A helical minibinder against the damage-inducible protein DinB

The surface we are looking at belongs to DinB, a damage-inducible protein from Alphaproteobacteria. It is built from helices, and it offers a nonpolar strip of leucines and an alanine, with a lysine toward one end and a group of glutamates and neutral polar side chains toward the other. A minibinder of 66 residues lies along it.

Here is the target sequence, which may be one domain of the protein: MYELIQHLIAFKYACKINHWSTDEYSKHLLYDRLTADLDTWVDSIAETYFMAGDNKKVFKENILNPKFVNRDLIKACETIISHLEELQNDNETNEGLNSLLSGIEEGFLNKLALAKLV

And here is the starting binder: SREEAIRALQTILRILQAIAQTGDEVWRRLEREGAPERDLEDAVGIEIRAKFLARIARAMIKRLKQ

Modelled complex:
Amino acid sequence: MYELIQHLIAFKYACKINHWSTDEYSKHLLYDRLTADLDTWVDSIAETYFMAGDNKKVFKENILNPKFVNRDLIKACETIISHLEELQNDNETNEGLNSLLSGIEEGFLNKLALAKLV
Amino acid sequence: SREEAIRALQTILRILQAIAQTGDEVWRRLEREGAPERDLEDAVGIEIRAKFLARIARAMIKRLKQ
């Protein structure tokens, strides 16, 4: 779960770098659009898993992990989708958390489609 | 039976995963060759819809095994 937050933050960072680096207007709009919902999902994970459950971890660490930053956004989406599927297959993941993870995966499938078409 | 349904869903999942992989391969080839936008959209559509259906099948298998 903590690594998932790190992946979401790294994905937003990669989107911002690509957003600032491109001189193509359609890609400029795409990279900004790809950041949608990421902050909301991070908040939901933090509140559901780390603050309200048995995992009472206080975030005191730097949550940007440079090794998770992948500016190839198609590959980044695929990596995050794979990670989400692994977490949903974990026997320790409760039904409420699985519902949240499934919703995030649906969002990333849509981001993957956008990344492949612009 | 429940076991038979699970095995059928596992077969569906494998087929959907193969469709998604093949769809991605079609998209990569078409993009490299400069294919029309409609063909690129259809290839991505095949892959993503297969992945949506695979997600449903995976969730069903998990629920039936409980």

Nothing here is measured in a lab: the structures are predicted, and each effect is judged by how a computer model rates the interface.

At the start, the binder's second helix makes most of the contacts. Its Glu41, Val44, Ile48, Lys51 and Phe52 line the strip formed by target Leu109, Leu112, Ala113 and Leu117, while its Arg55, Arg58 and Lys62 reach the polar end. Binder Asp24 and Trp27, from the first helix, join Glu47 around target Lys116. Each candidate is made from the current lead, the best design so far, and is compared with it.

We begin with Glu41→Met/Glu47→Phe in the binder, and this candidate ranks far worse. Glu41 rests against target Leu117, and Glu47 forms a salt bridge with target Lys116. After the changes, the binder cannot be placed reliably, so we have no new contacts to read. Losing the charge pair is a plausible cause, though the two changes are not separated.

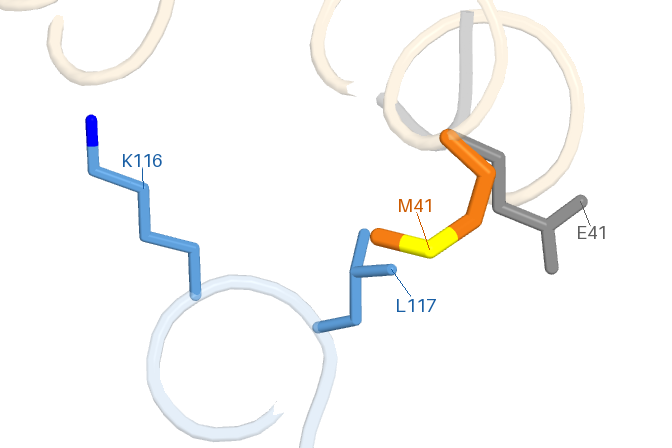
Glu41→Met is overlaid on the earlier pose near target Lys116 and Leu117, with the old side chain in gray, the new one in orange and target residues in blue. Each close-up shows one of several predicted models, with close polar atoms joined by dashes; some don't hold up in repeat predictions, and the text doesn't count them.

With Glu37→Arg/Lys62→Arg, the modelled interface improves greatly. Glu37 has no lasting contact, whereas Arg37 lies against target Leu117 and hydrogen-bonds to its backbone. Arg62 keeps the hydrogen bond that lysine makes to the backbone of target Gln88, and adds packing and a bond to its side chain. Binder Ile48 also picks up target Leu109. Arginine's reach and its hydrogen-bond donors may secure both ends of the helix, but the credit belongs to the pair. Both changes go into the current lead.

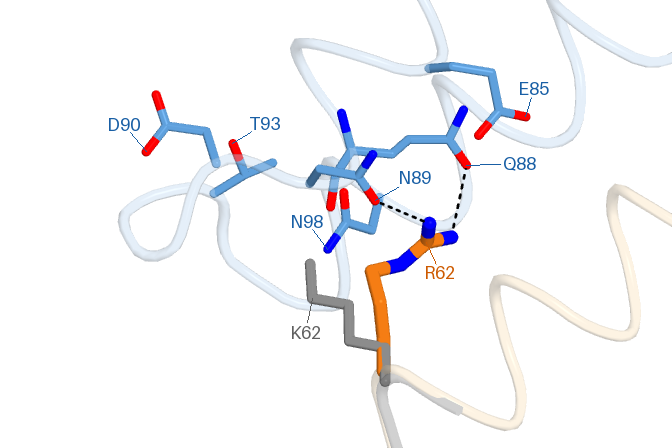
Lys62→Arg is shown with target Glu85, Gln88 and Asn98.

Next comes Glu47→Tyr/Ile48→Val, which is predicted to bind far worse. In the current lead, Glu47 pairs with target Lys116, and Ile48 nestles among target Leu109, Leu112 and Ala113. The candidate has no dependable position on the target. It removes a charge and trims a nonpolar side chain at once, and either could matter.

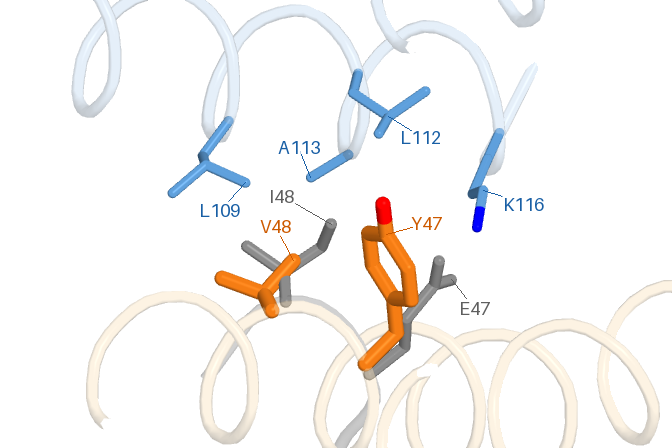
Glu47→Tyr/Ile48→Val appears beside target Leu109, Leu112, Ala113 and Lys116.

For Trp27→Tyr/Arg62→Glu, the predicted effect is strongly negative. Trp27 spans target Ile74 and Lys116 and hydrogen-bonds to the latter's backbone, while Arg62 holds target Gln88. The new arrangement is too uncertain to interpret. We can only infer that the smaller ring may not cover the same ground, or that a glutamate is unwelcome at the acidic end of the site.

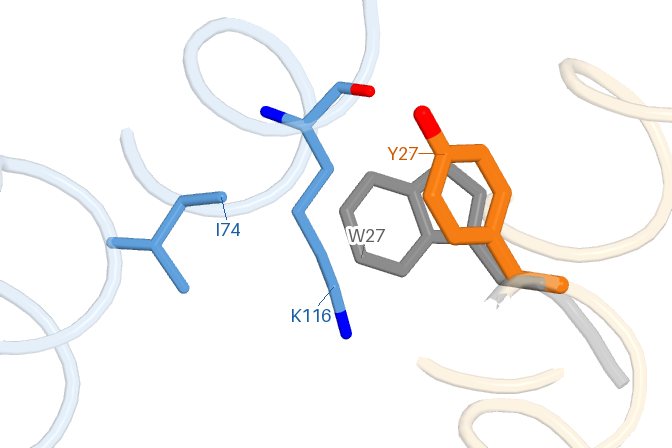
Trp27→Tyr is superimposed on the earlier pose, with target Ile74 and Lys116.

Now take Phe52→Leu/Arg55→Val, where the modelled interface deteriorates sharply. Phe52 lies over target Glu106 and Leu109, and Arg55 hydrogen-bonds to target Ser102 while leaning on Glu105. Both replacements are smaller, so together they may leave this stretch poorly covered. With no trustworthy placement for the candidate, we cannot assign the loss to either one.

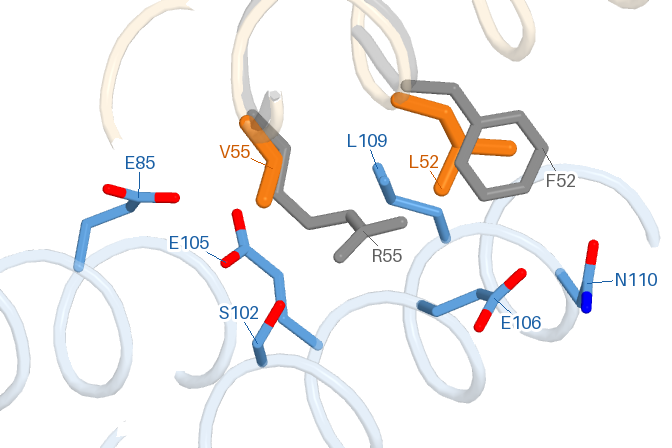
Phe52→Leu/Arg55→Val is laid onto the earlier pose near target Ser102, Glu105, Glu106 and Leu109.

Phe52→Lys, on its own, ranks better. Lysine keeps the ring's contacts with target Glu106 and Leu109, and adds a salt bridge to Glu106 and a hydrogen bond to target Asn110. Binder Arg55 now pairs with Glu106 too. This position borders the nonpolar strip, which probably suits a side chain with a hydrocarbon stem and a polar tip. Lys52 joins Arg37 and Arg62 in the current lead.

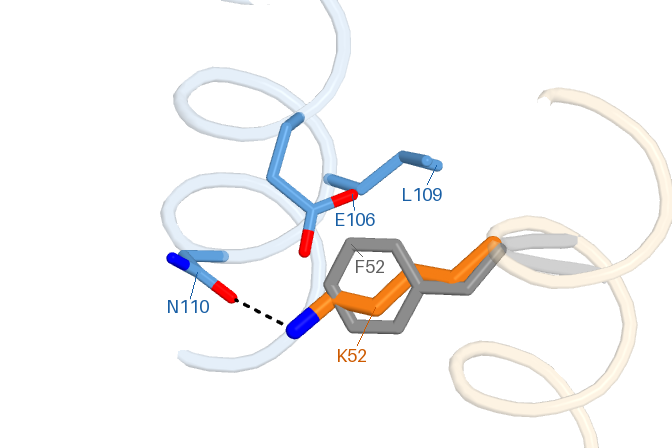
Phe52→Lys is drawn with target Glu106, Leu109 and Asn110.

The pair Val44→Leu/Ile48→Ser is expected to hurt a great deal. Val44 touches target Ala113, Lys116 and Leu117, and leucine gives up Ala113. Where Ile48 fills the middle of the strip, serine only grazes target Leu109. Farther away, binder Trp27 loses target Ile74, and both Trp27 and Arg37 lose their hydrogen bonds to the target backbone. A poor fit in the middle seems to unsettle the neighboring contacts.

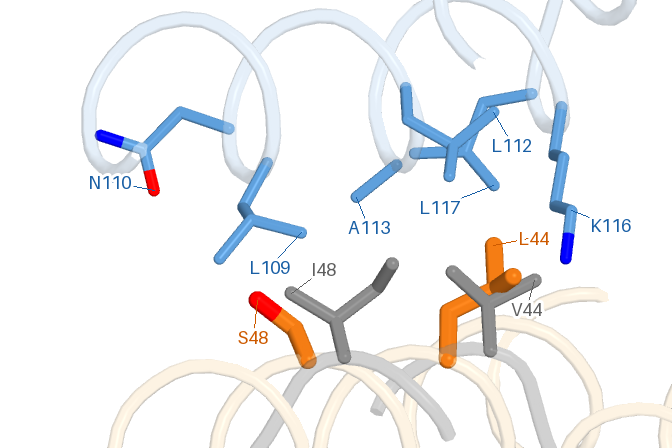
Val44→Leu/Ile48→Ser is shown against target Leu109, Leu112, Ala113, Lys116 and Leu117.

The candidate carrying Leu40→Gly/Arg62→Lys ranks far worse. Position 40 only brushes target Leu117, before and after. Arg62 has just a light touch on target Gln88 and Asn98 in this lead's model, and lysine bonds to the Gln88 backbone, so the local contacts explain little. Elsewhere, binder Arg37 stops packing against Leu117, and Lys52 loses its salt bridge to target Glu106. Glycine may loosen the helix, but that is conjecture.

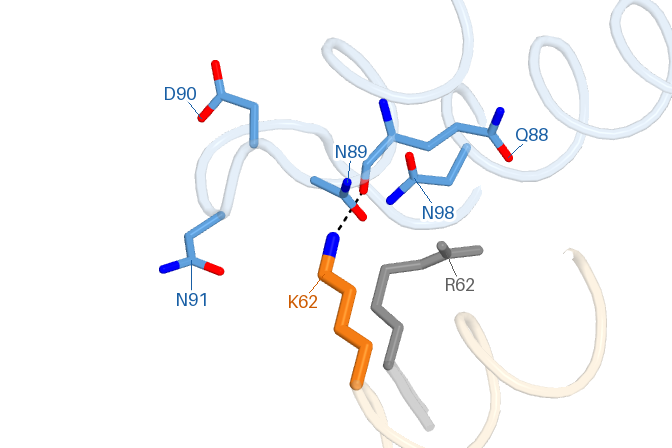
Arg62→Lys appears with target Gln88, Asn89, Asp90 and Asn98.

With Ile48→Phe/Arg63→Leu, the design is predicted to bind much worse. Ile48 sits against target Leu109, Leu112 and Ala113, whereas Arg63 hardly reaches target Glu95. The prediction does not settle on a reliable complex. An aromatic ring may be too bulky for the isoleucine's place, although the change at 63 could contribute.

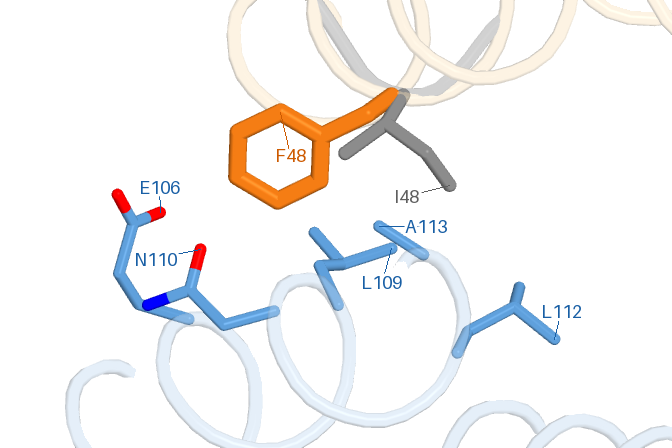
Ile48→Phe is overlaid on the earlier pose among target Leu109, Leu112 and Ala113.

Val44→Leu/Arg55→Gln has a large negative predicted effect. Here leucine keeps the same target neighbors as valine. Glutamine still bonds to target Ser102 and touches Glu105, but lacks arginine's contacts with Glu106. Binder Trp27 again loses target Ile74 and its backbone hydrogen bond, and Arg37 no longer packs against target Leu117. The repeat casts suspicion on Leu44 without isolating it.

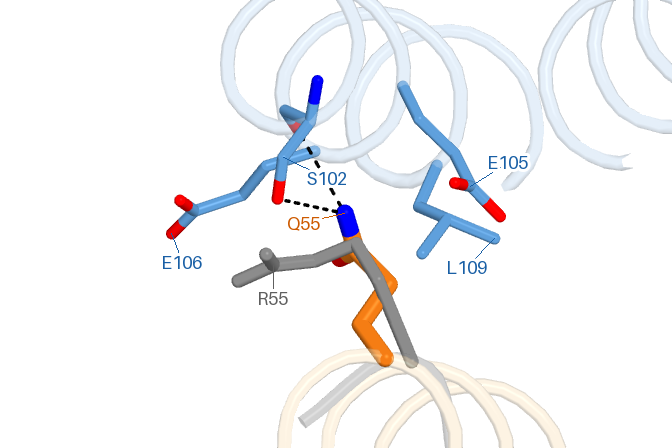
Arg55→Gln is drawn beside target Ser102, Glu105, Glu106 and Leu109.

When we turn to Lys52→Asn/Arg63→Glu, the modelled interface deteriorates severely. Lys52 engages target Glu106, Leu109 and Asn110, and Arg63 sits at the fringe near target Glu95. No convincing docked structure emerges for the candidate. Asparagine may be too short to do the lysine's job, and both changes make the binder more negative opposite an acidic surface.

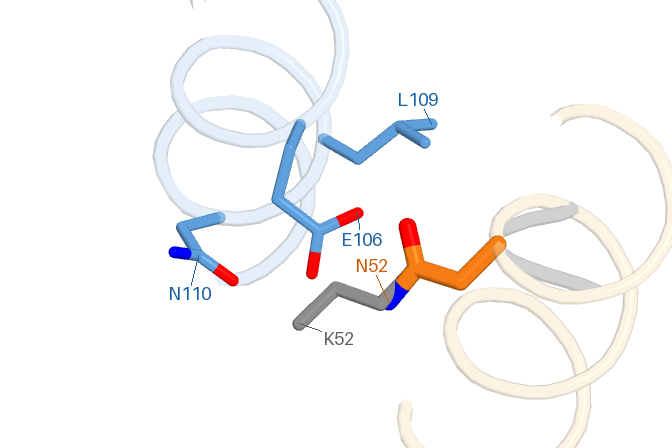
Lys52→Asn is superimposed on the earlier pose, with target Glu106, Leu109 and Asn110.

The single change Lys51→Val ranks far worse. Both side chains touch target Leu109, so the differences lie elsewhere. Binder Arg55 gains contacts, including a salt bridge to target Glu105, but binder Arg37, Ile48 and Arg58 lose their packing against target Leu117, Leu109 and Glu85, respectively. The short, branched valine may alter how the whole helix seats.

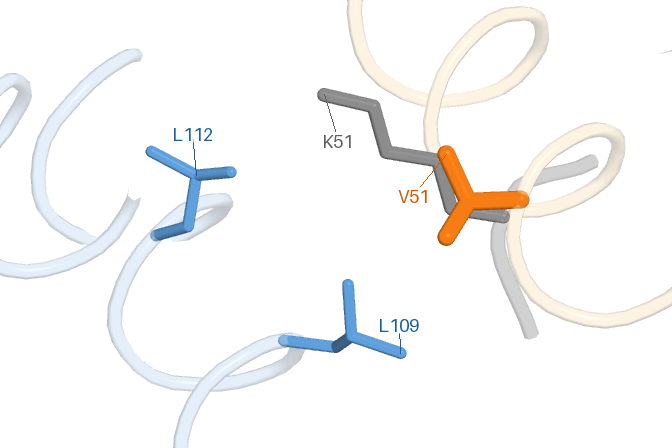
Lys51→Val is shown next to target Leu109 and Leu112.

Arg55→Tyr is expected to hurt substantially. Tyrosine keeps a hydrogen bond to target Ser102 and rests against it, but gives up arginine's contacts with target Glu105 and Glu106. Binder Lys52 also lets go of Glu106. These contacts do not tell us which loss matters, and one possibility is that a large, rigid ring fits poorly here.

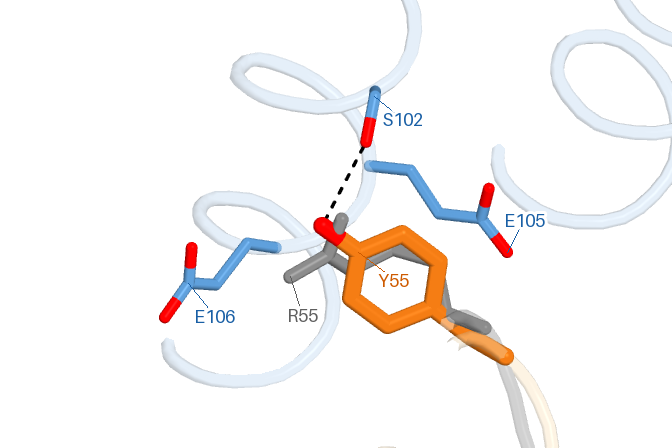
Arg55→Tyr appears with target Ser102, Glu105 and Glu106.

For Val44→Leu/Glu47→Gln, the prediction is much worse binding. Leucine loses target Ala113, and glutamine reduces the salt bridge with target Lys116 to a hydrogen bond. Binder Lys51 ends up near that like charge, Glu41 leaves target Leu117, and Trp27 loses target Ile74 and its backbone bond. That same disturbance of Trp27 accompanies Leu44 with three different partners, which suggests that extra bulk at 44 displaces it.

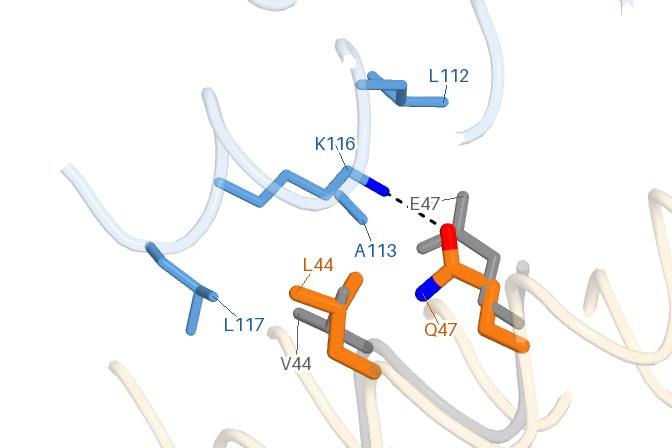
Val44→Leu/Glu47→Gln is drawn with target Leu112, Ala113, Lys116 and Leu117.

Ile48→Val, now alone, ranks worse. Valine keeps target Leu109 and Ala113 but no longer reaches Leu112. Binder Glu47 gains packing against target Lys116, while Arg58 loses a salt bridge to target Glu105. The side chains differ by just one carbon, so the strip appears sensitive to how fully this spot is filled.

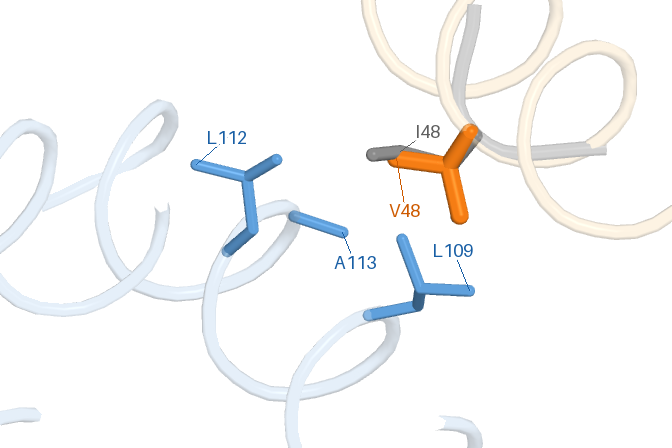
Ile48→Val is shown among target Leu109, Leu112 and Ala113.

With Arg28→Ala, the predicted effect is about neutral. This position on the first helix makes no persistent contact with the target as either residue, which fits its tolerance of the change. The current lead stays as it is, with Arg28.

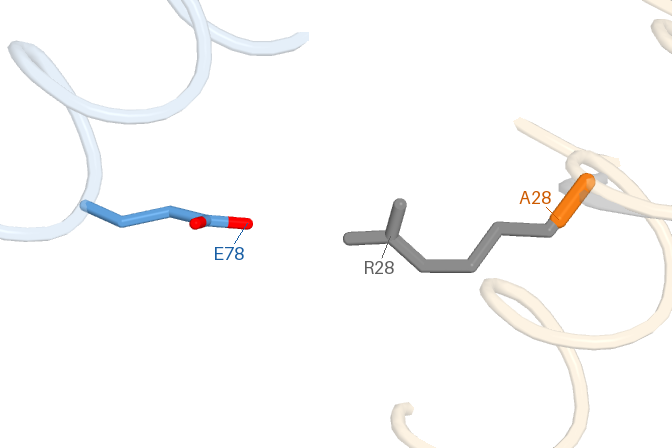
Arg28→Ala is drawn with target Glu78.

Glu31→Lys/Arg55→Val is predicted to bind better. Glu31, on the first helix, has no stable contact, and Lys31 only skims target Lys116. Valine sits against target Ser102 and Glu105, giving up arginine's hydrogen bond to Ser102 and its salt bridge to Glu106. Binder Lys52 loses Glu106 as well, so those charge pairs are evidently dispensable in this setting. The contacts do not readily explain the gain, which might come from compact packing at 55 or from the charge reversal at 31. Recall that Val55 ranks far worse alongside Leu52, so we cannot credit it alone. Both changes are carried forward.

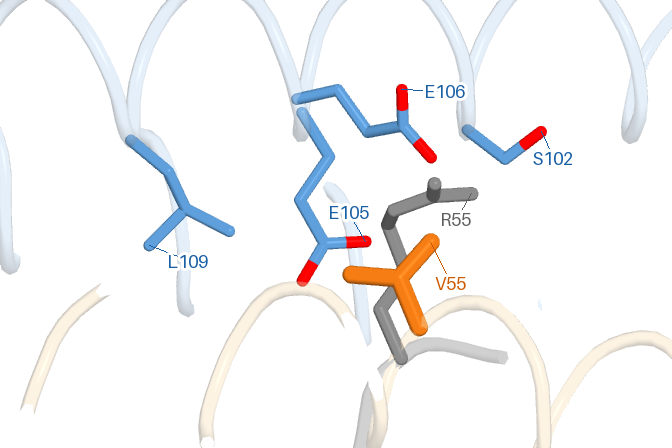
Arg55→Val appears beside target Ser102, Glu105, Glu106 and Leu109.

That candidate is the best of the series. It differs from the start by Glu31→Lys/Glu37→Arg/Phe52→Lys/Arg55→Val/Lys62→Arg, ranks far better than the start, and has a confidently predicted interface.

Here is its sequence: SREEAIRALQTILRILQAIAQTGDEVWRRLKREGAPRRDLEDAVGIEIRAKKLAVIARAMIRRLKQ

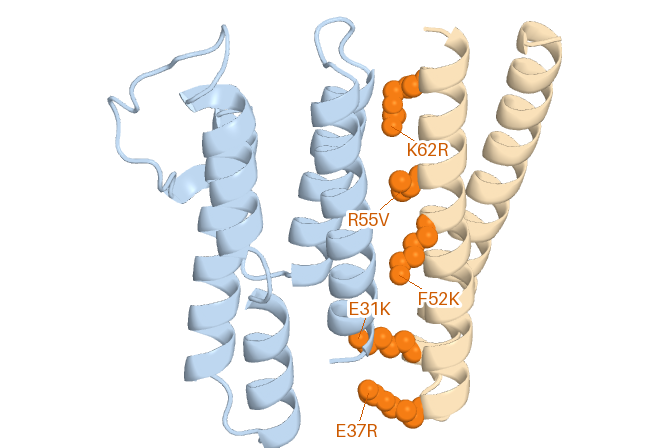
The whole final complex is shown with the target in pale blue, the binder in pale orange and the side chains that differ from the start as orange spheres.

So what does this target want from a binder? In the center, the predictions favor closely sized nonpolar side chains: binder Val44 against target Ala113, Lys116 and Leu117, and binder Ile48 against target Leu109, Leu112 and Ala113. Beside them, they favor long lysines at binder positions 51 and 52, both lying on target Leu109, with Lys52 also bonding to target Asn110. Around target Lys116, they favor keeping the binder's acidic Asp24 and Glu47, together with Trp27, which also reaches target Ile74.

At the ends of the site, the favored design uses arginines: binder Arg37 at target Leu117, Arg58 at target Glu85 and Glu105, and Arg62 at target Gln88. Binder position 55 accommodates arginine or, in company with Lys31 and Lys52, a compact valine, while position 28 tolerates alanine.

The clearest things to avoid, each seen as a single change, are valine at 48 or 51 and tyrosine at 55. Paired changes also argue, less directly, against leucine at 44, serine or phenylalanine at 48, glycine at 40, removing the charge at 47, and placing glutamates at 62 or 63 near the target's acidic end.